# Reading an antibody interface on a DUF3299 protein

The starting design is an antibody Fv, made of VH and VL chains, modelled against a DUF3299 domain-containing protein from Gammaproteobacteria. All structures and outcomes here are computed predictions, untested by experiment.

Target: MIRIAHLSAMLIFFSLNSIVNAVASGYKATEEDFVRWENAWDSLIPPGTYDFVPKDFHFELLFNPTFQSQLDEAGKVIDPSLEGQSVEIAGFMVPIEVRGEKVSQFLLVPEAGQCIHVPPPPLNQTLLVDTTTAPTPLRDLYQPIIVSGRLSVGSQSFDIADSGYSLVASEITTLNLGEDMIPVVPGADGDR

Starting design: VH: DVQLKQSGSSLVQPSQSLSVTCTVSGFSLNVYAVHWVRQSPGKGLEWLGVINRHDIRLYNAAFISRLSITKDNSKSQVFFKMNSLQARDTAIYYCARDLRPLRFSGDMLYWGQGTSVTVSS VL: DIQVTQTPSSLSASLGGKVTITCKTSQDISDNLAWYQHKPGKGPRLLIHYASILQPGIPSRFSGSGSGRDYSFSISNLEPEDIATYYCLQTSREPTFGGGTKLEIK

Modelled complex:
Amino acid sequence: MIRIAHLSAMLIFFSLNSIVNAVASGYKATEEDFVRWENAWDSLIPPGTYDFVPKDFHFELLFNPTFQSQLDEAGKVIDPSLEGQSVEIAGFMVPIEVRGEKVSQFLLVPEAGQCIHVPPPPLNQTLLVDTTTAPTPLRDLYQPIIVSGRLSVGSQSFDIADSGYSLVASEITTLNLGEDMIPVVPGADGDR
Amino acid sequence: DVQLKQSGSSLVQPSQSLSVTCTVSGFSLNVYAVHWVRQSPGKGLEWLGVINRHDIRLYNAAFISRLSITKDNSKSQVFFKMNSLQARDTAIYYCARDLRPLRFSGDMLYWGQGTSVTVSS
Amino acid sequence: DIQVTQTPSSLSASLGGKVTITCKTSQDISDNLAWYQHKPGKGPRLLIHYASILQPGIPSRFSGSGSGRDYSFSISNLEPEDIATYYCLQTSREPTFGGGTKLEIK
């Protein structure tokens, strides 16, 4: 069931884009890895949650208040059966608790700048990450990372966003983006 | 090496249909969206539509009643069909890969060679 | 839905000179604007996205600026290879190209 990812991709099509100009040393991903990580984000959405979205999509529908309300409600739907599953997923760090130069708790979000420069992702596309077992340096909000761990299901609210899932990180790795895979990031070099 | 290879030029009679196949290599249709754009002498470049990695299709409102974009991921092919062609539909038709993987942006980085379509009387 | 007005429609300039092309939109597009170069017999070439971000491999003599509803594109130190038609594209809503600017070098 991959129908739910359809909407997430379309919604981001017309929102602010994120740019990663610097690629830190780290894991260099394949195209197959990107599909796998995106499928991990998709798996957080219960099957059928976005069945109301038409396959032949008209742009003006995104601005319809009734449809926006349906999207908002769909974004709150979580899957309790995912409790305890192992996941590997790529995204961006939004720090919640920082100790020195290390992060003890952060939100993982699918797009750079979410919660900071642009609205937060839906509740079912936000992970609360505990780094107690895999201490990690603070990352720039535009630096993509790969997080592995066991998923816990349950909503938590923060000033900047709500999350429907959490995990204790077993591994956090810097993601190395190739030239052809560099995403567009708004405002990264806007003053140059 | 990213490539988008398009089916060849067409001479089409008025009210008939246009079909163009875009065969891609160097990237997967599971990862990138593919756009269709045409260039006509009277209007320059016009965006026609897009199909994303999950088969969601967004069409230019002016063309939605006569345009169909589909794909076959296993064959690395995107199919463009436009019905009820008229003389003003004479143009060069392009397929193009979105700039962004996965979550497409609407910007277009790699382009096909173009398919010249002439609608004659 | 969003109207894109690109000016001028044609432009003539000297080698080594500078030209500026503008795009105005009917609504605020929050920097969701790209610039393309189009030469006969080839597909368009993406030069700039997000109003001012230069694509890798594009010479720095190409630049973009602007915000809101008013955007500009400039080429400095004009070279013979710059003879082309240039288009802006807004992507805040349904993608819409400007009318194009045909650049000639005298």

Numbering runs sequentially along each chain. Binder residues carry VH or VL, and all others belong to the target.

CDR-H2 runs along the target strand at Asp56 to His58, pairing backbone to backbone. CDR-H3 lies against the helix bearing Phe34 and Glu38, and its arginines reach Glu111 in a loop. CDR-H1 meets Glu31, while CDR-L3 rests on Phe59 and Phe63.

## Round 1

VH Tyr32 grazes Glu31, Asp180 and Met181, VH Ile56 brushes Lys55 and Phe57, and VL Ser92 just reaches Phe59. Do VH Tyr32→Val, VH Ile56→Thr and VL Ser92→His compromise binding?

Yes, predicted binding is compromised. The variant has no reliable placement, and such faint original contacts do not explain why.

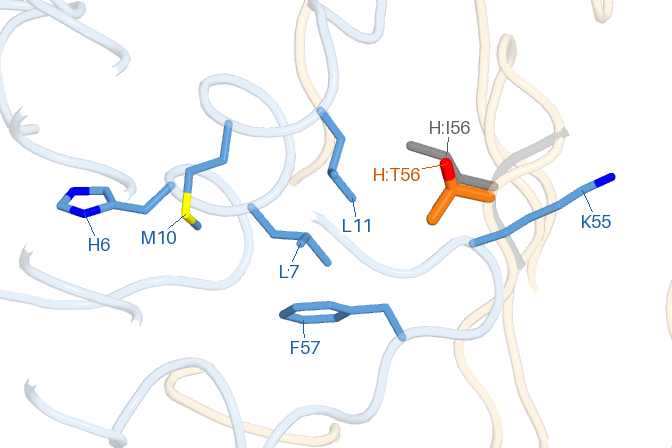
VH Ile56→Thr near Lys55 and Phe57, with the old side chain gray, the new one orange and target residues blue. The close-ups each come from a single predicted structure, whose polar contacts are dashed; the text counts only contacts that most of the models share.

## Round 2

VH Arg53 forms salt bridges with Glu38 and Asp42, while VH Asp55 skims Lys55 and VL Ser92 skims Phe59. How is binding affected by VH Arg53→Asn, VH Asp55→Trp and VL Ser92→Arg?

Negatively, in the prediction, and the pose becomes uncertain. Short, neutral asparagine cannot replace those salt bridges, which may contribute.

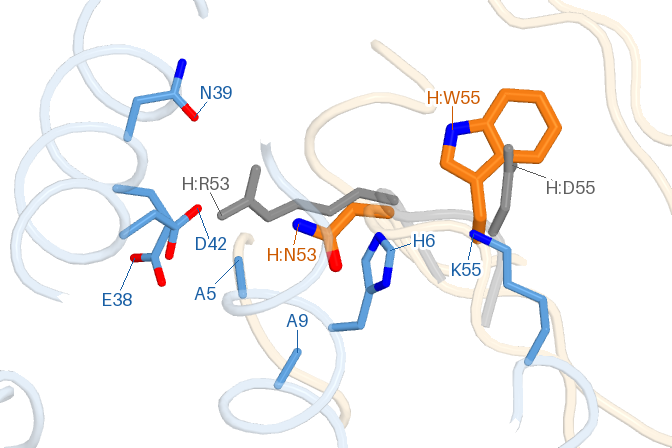
VH Arg53→Asn and VH Asp55→Trp near Glu38, Asp42 and Lys55, with the variant overlaid on the earlier pose.

## Round 3

VH Arg103 pairs with Glu38 and Glu111, VH Tyr110 grazes Asp180, and VL Arg93 lies against Phe59 and Phe63. Do VH Arg103→Thr, VH Tyr110→Arg and VL Arg93→Gly hurt or help?

They hurt predicted binding, leaving no dependable pose. Removing both long arginines plausibly costs charge pairing and cover for the aromatic rings.

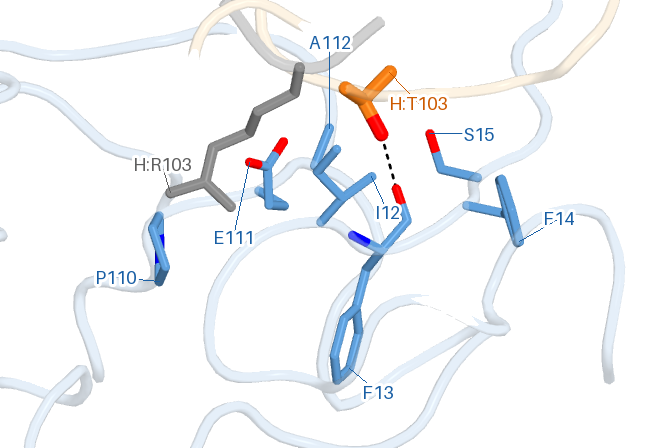
VH Arg103→Thr near Pro110 and Glu111.

## Round 4

VH Leu102 contacts Phe34 and Glu38, VH Phe104 has no steady partner, and VL Ser92 brushes Phe59. What is the expected effect of VH Leu102→Val, VH Phe104→Leu and VL Ser92→Glu?

They are expected to enhance binding greatly, and all carry forward in the best design so far. In a shifted pose, VH Val102 adds Val35 to that position's partners, VH Leu104 meets Ile12 and Phe13, and VL Glu92 grazes Phe14. VH Arg53 gives up its salt bridge to Glu38. Smaller hydrophobic side chains may let CDR-H3 seat more closely, though no edit is tested alone.

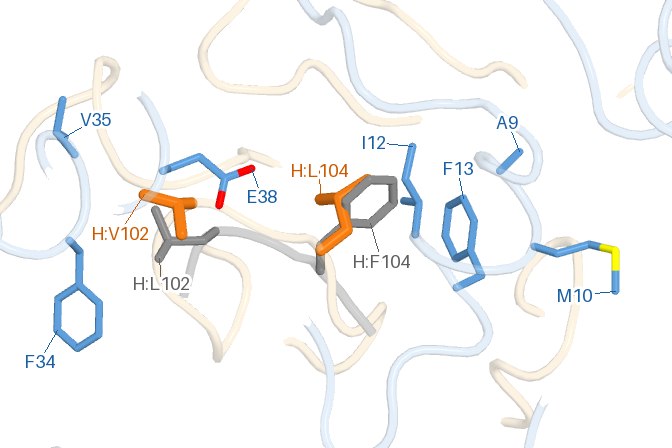
VH Leu102→Val and VH Phe104→Leu among Ile12, Phe13, Phe34, Val35 and Glu38.

## Round 5

VH Phe27, VL Glu92 and VL Pro95 lightly touch Glu31, Phe14 and Phe59, respectively. Do VH Phe27→Thr, VL Glu92→Arg and VL Pro95→Leu make the binder less effective?

Yes, much less effective, as modelled. VH Thr27 hydrogen-bonds to Glu31 and VL Arg92 to the Gly187 backbone, while VL Leu95 finds no steady partner. The pose moves, parting VH Val102 from Val35 and breaking the backbone pairing of VH Tyr59 with Phe57. Those losses may outweigh the new bonds.

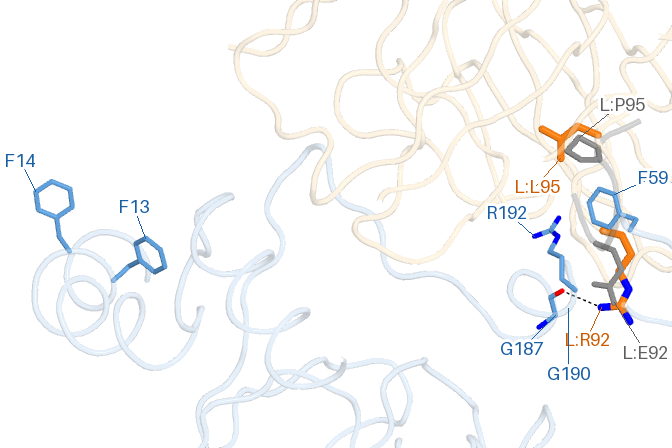
VL Glu92→Arg and VL Pro95→Leu near Phe14, Phe59 and Gly187.

## Round 6

VH Arg57 pairs with the backbone of Lys55 and Phe57 and forms a salt bridge with Asp56. VH Leu104 contacts Ile12 and Phe13, and VL Tyr50 contacts Leu16. How do VH Arg57→Tyr, VH Leu104→Val and VL Tyr50→Phe alter the interaction?

The predicted interaction is greatly diminished. VH Tyr57 lies against Lys55 and Asp56 and hydrogen-bonds to the Lys55 backbone, but the salt bridge and strand pairing at this position disappear. VH Val104 and VL Phe50 lose steady contact. A looser strand and reduced hydrophobic packing probably both matter.

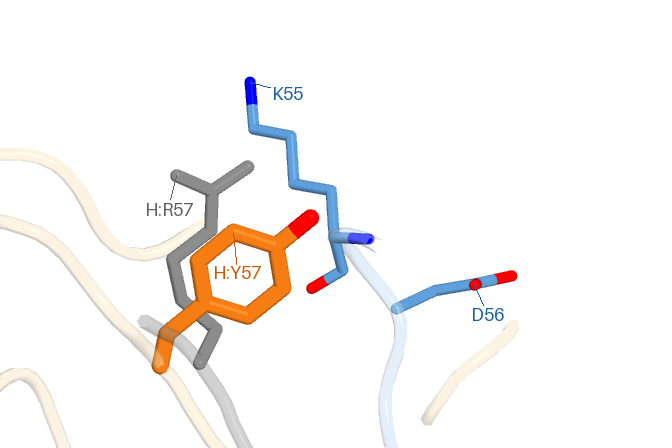
VH Arg57→Tyr beside Lys55 and Asp56.

## Round 7

VH Val31 rests on Glu31, VH Asp55 skims Lys55, and VH Arg103 bridges Glu38 and Glu111. Do VH Val31→Thr, VH Asp55→Arg and VH Arg103→Pro compromise binding?

Yes, severely, according to the prediction, and no trustworthy pose emerges. Proline removes the positive charge and constrains the loop backbone, making it a likely contributor.

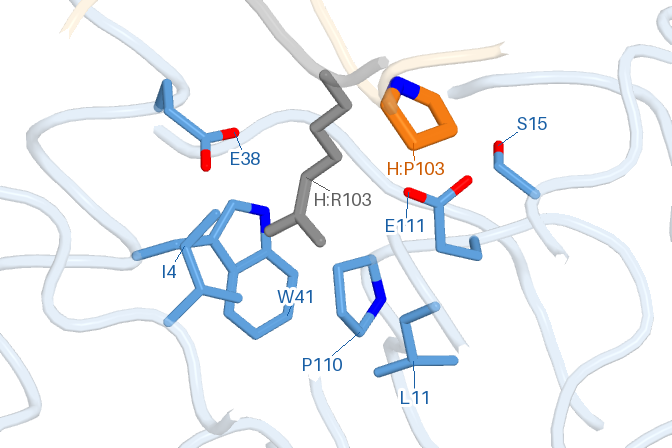
VH Arg103→Pro near Glu38, Pro110 and Glu111, with the variant overlaid on the earlier pose.

## Round 8

VH Asn52 has no steady target contact, VH Arg97 grazes Asp180, and VL Glu92 grazes Phe14. How is binding affected by VH Asn52→Gly, VH Arg97→Asp and VL Glu92→Gln?

Very negatively, as computed, with the placement left uncertain. Direct contacts explain little. Reversing a charge at the base of CDR-H3 might disturb the loop's shape.

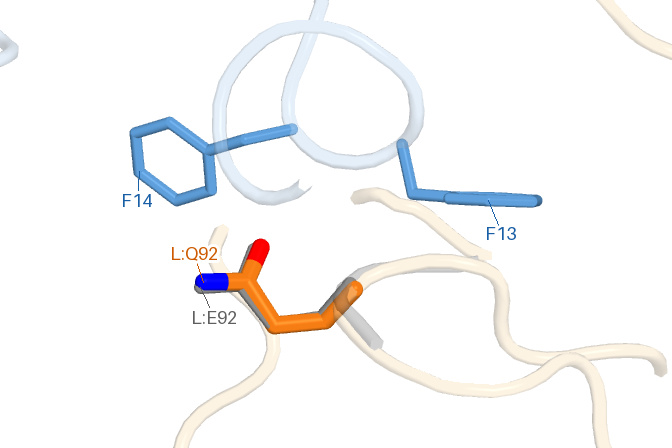
VL Glu92→Gln near Phe13 and Phe14, with the variant overlaid on the earlier pose.

## Round 9

VH Val50 has no steady partner, VH Arg53 pairs with Asp42, and VL Glu92 brushes Phe14. Do VH Val50→Leu, VH Arg53→Lys and VL Glu92→Thr hurt or help?

They hurt predicted binding considerably. VH Lys53 keeps the salt bridge, VH Leu50 remains without a partner, and VL Thr92 skims Phe13 to Ser15. Despite new hydrogen bonds elsewhere, the shifted pose separates VH Leu58 from His58 and unpairs VH Tyr59 from Phe57. A disturbed strand may be the cost.

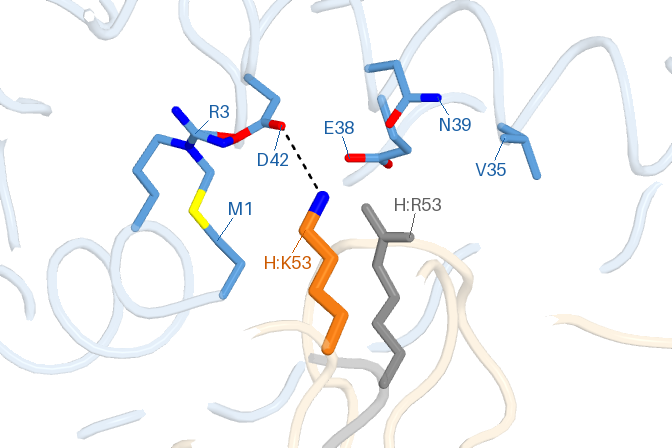
VH Arg53→Lys near Glu38 and Asp42.

## Round 10

VH Leu58 lies against Phe57, His58 and Phe59, VH Gly106 makes no steady contact, and VL Glu94 touches Phe59. What is the expected effect of VH Leu58→Ile, VH Gly106→Leu and VL Glu94→Asn?

Binding is expected to improve, and all three join the best design so far. VH Ile58 contacts Phe14, Phe57 and Phe59, VH Leu106 reaches Phe14 and Phe59, and VL Asn94 stays on Phe59. As the pose adjusts, VH Tyr59 extends its backbone pairing to Phe59, and VL Arg93 forms a salt bridge with Glu60. Burying the phenylalanines against aliphatic side chains plausibly helps, though the edits share the credit.

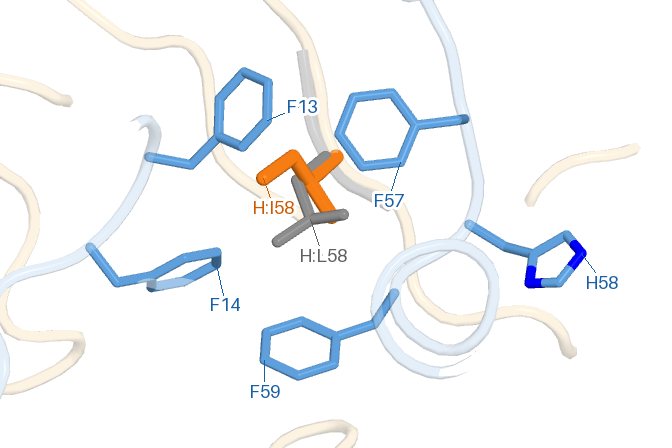
VH Leu58→Ile among Phe14, Phe57, His58 and Phe59.

## Round 11

VH Tyr59 hydrogen-bonds to Asp56 and pairs with the backbone of Phe57 and Phe59. VH Val102 contacts Phe34, Val35 and Glu38, and VH Arg103 bridges Glu38 and Glu111. Do VH Tyr59→Leu, VH Val102→Ile and VH Arg103→Lys make the binder less effective?

Yes, it is predicted to be less effective. VH Leu59 loses the Asp56 hydrogen bond and Phe59 pairing, VH Ile102 misses Val35, and VH Lys103 retains Glu111 but not Glu38. Similar size or charge seems insufficient to preserve the fit.

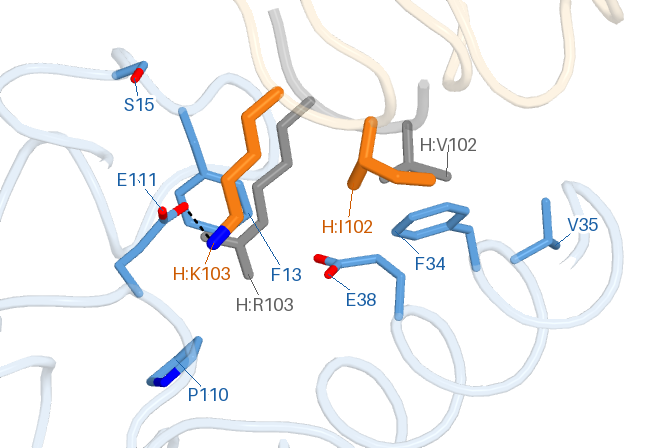
VH Arg103→Lys and VH Val102→Ile near Phe34, Val35, Glu38 and Glu111.

## Round 12

VH His54 grazes Asp42 and Lys55, and VH Leu104 rests on Phe14. VH Arg103 holds Glu38, Glu111 and the Leu11 backbone. How do VH His54→Trp, VH Arg103→His and VH Leu104→Ile alter the interaction?

The modelled interaction is sharply diminished. VH Trp54 gains packing against Glu38 and Asp42, and VH Ile104 keeps Phe14, but VH His103 merely leans on Glu111. VH Val102 also leaves Val35. Histidine, shorter and mostly neutral, probably cannot stand in for arginine between these acids.

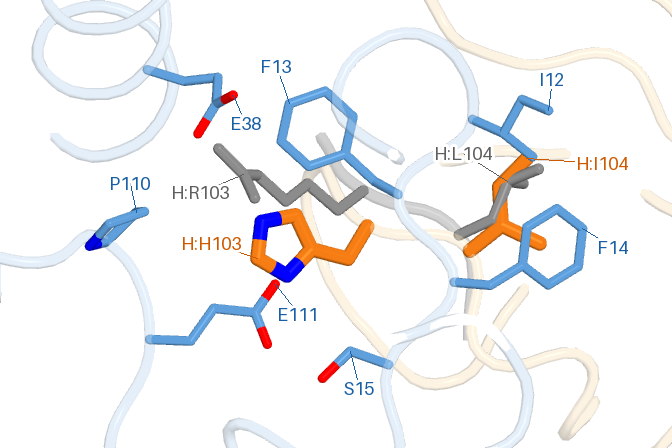
VH Arg103→His and VH Leu104→Ile near Phe14, Glu38 and Glu111.

## Round 13

VH Pro101 contacts Phe34 and Met181, VL Arg93 pairs with Glu60 and covers Phe63, and VL Pro95 touches Phe59. Do VH Pro101→Glu, VL Arg93→Leu and VL Pro95→Gly compromise binding?

Yes, predicted binding suffers heavily. VH Glu101 keeps only Phe34, VL Leu93 contacts Phe59 and Phe63 without the salt bridge, and VL Gly95 loses contact. VH Tyr59 also unpairs from Phe57. Replacing the prolines may loosen both loops.

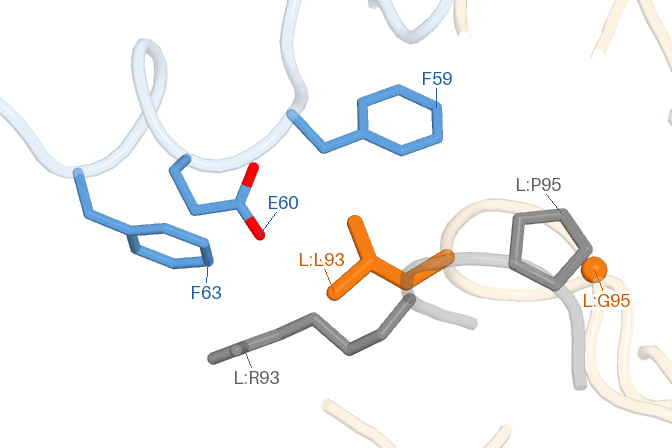
VL Arg93→Leu and VL Pro95→Gly near Phe59, Glu60 and Phe63.

## Round 14

VH Arg100 bonds to Ser15 and Glu111, VH Val102 sits against Phe34, Val35 and Glu38, and VL Asn94 touches Phe59. How is binding affected by VH Arg100→Gly, VH Val102→Leu and VL Asn94→Glu?

Negatively, the prediction says. VH Gly100 has no steady partner, VH Leu102 misses Val35, and VL Glu94 stays on Phe59. VH Pro101 also slips off Phe34, suggesting that CDR-H3 is less well anchored.

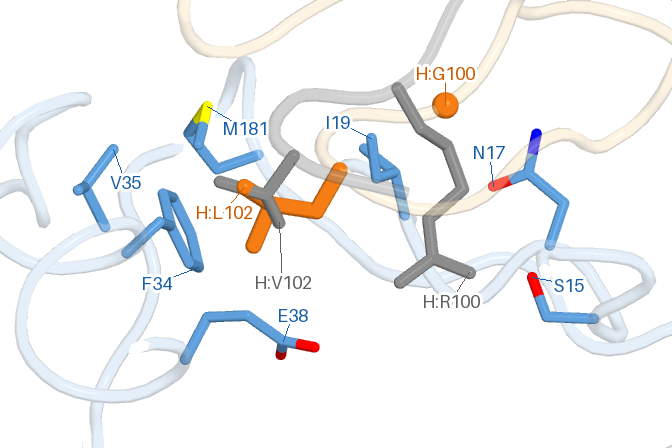
VH Val102→Leu and VH Arg100→Gly near Ser15, Phe34, Val35 and Glu38.

## What this target wants

The best design overall comes from round 10 and retains the edits of round 4. It has a confidently modelled interface and is predicted to bind far better than the start.

Final design: VH: DVQLKQSGSSLVQPSQSLSVTCTVSGFSLNVYAVHWVRQSPGKGLEWLGVINRHDIRIYNAAFISRLSITKDNSKSQVFFKMNSLQARDTAIYYCARDLRPVRLSLDMLYWGQGTSVTVSS VL: DIQVTQTPSSLSASLGGKVTITCKTSQDISDNLAWYQHKPGKGPRLLIHYASILQPGIPSRFSGSGSGRDYSFSISNLEPEDIATYYCLQTERNPTFGGGTKLEIK

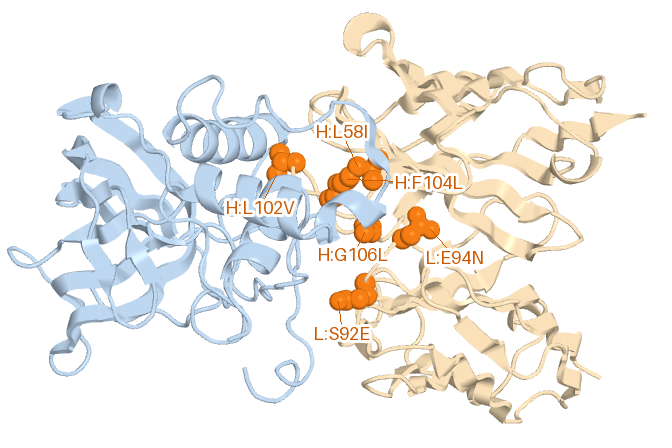
The final complex, with the target pale blue, the binder pale orange and side chains that differ from the start shown as orange spheres.

Because edits came in groups, preferences at single positions remain inferences. The predictions favor aliphatic side chains against the target's aromatic patch: VH Ile58, VH Leu104 and VH Leu106 around Phe14, Phe57 and Phe59. On the helix, compact VH Val102 reaches Val35 where leucine and isoleucine do not.

They also favor arginines facing the acids: VH Arg53 at Asp42, VH Arg57 at Asp56, VH Arg100 at Glu111, VH Arg103 between Glu38 and Glu111, and VL Arg93 at Glu60. VH Arg57 and VH Tyr59 supply the backbone pairing along the target strand.

The predictions argue against disturbing that pairing, replacing VH Arg103 even with lysine, or removing VH Pro101 and VL Pro95. New contacts at the periphery do not appear to repay losses in this core.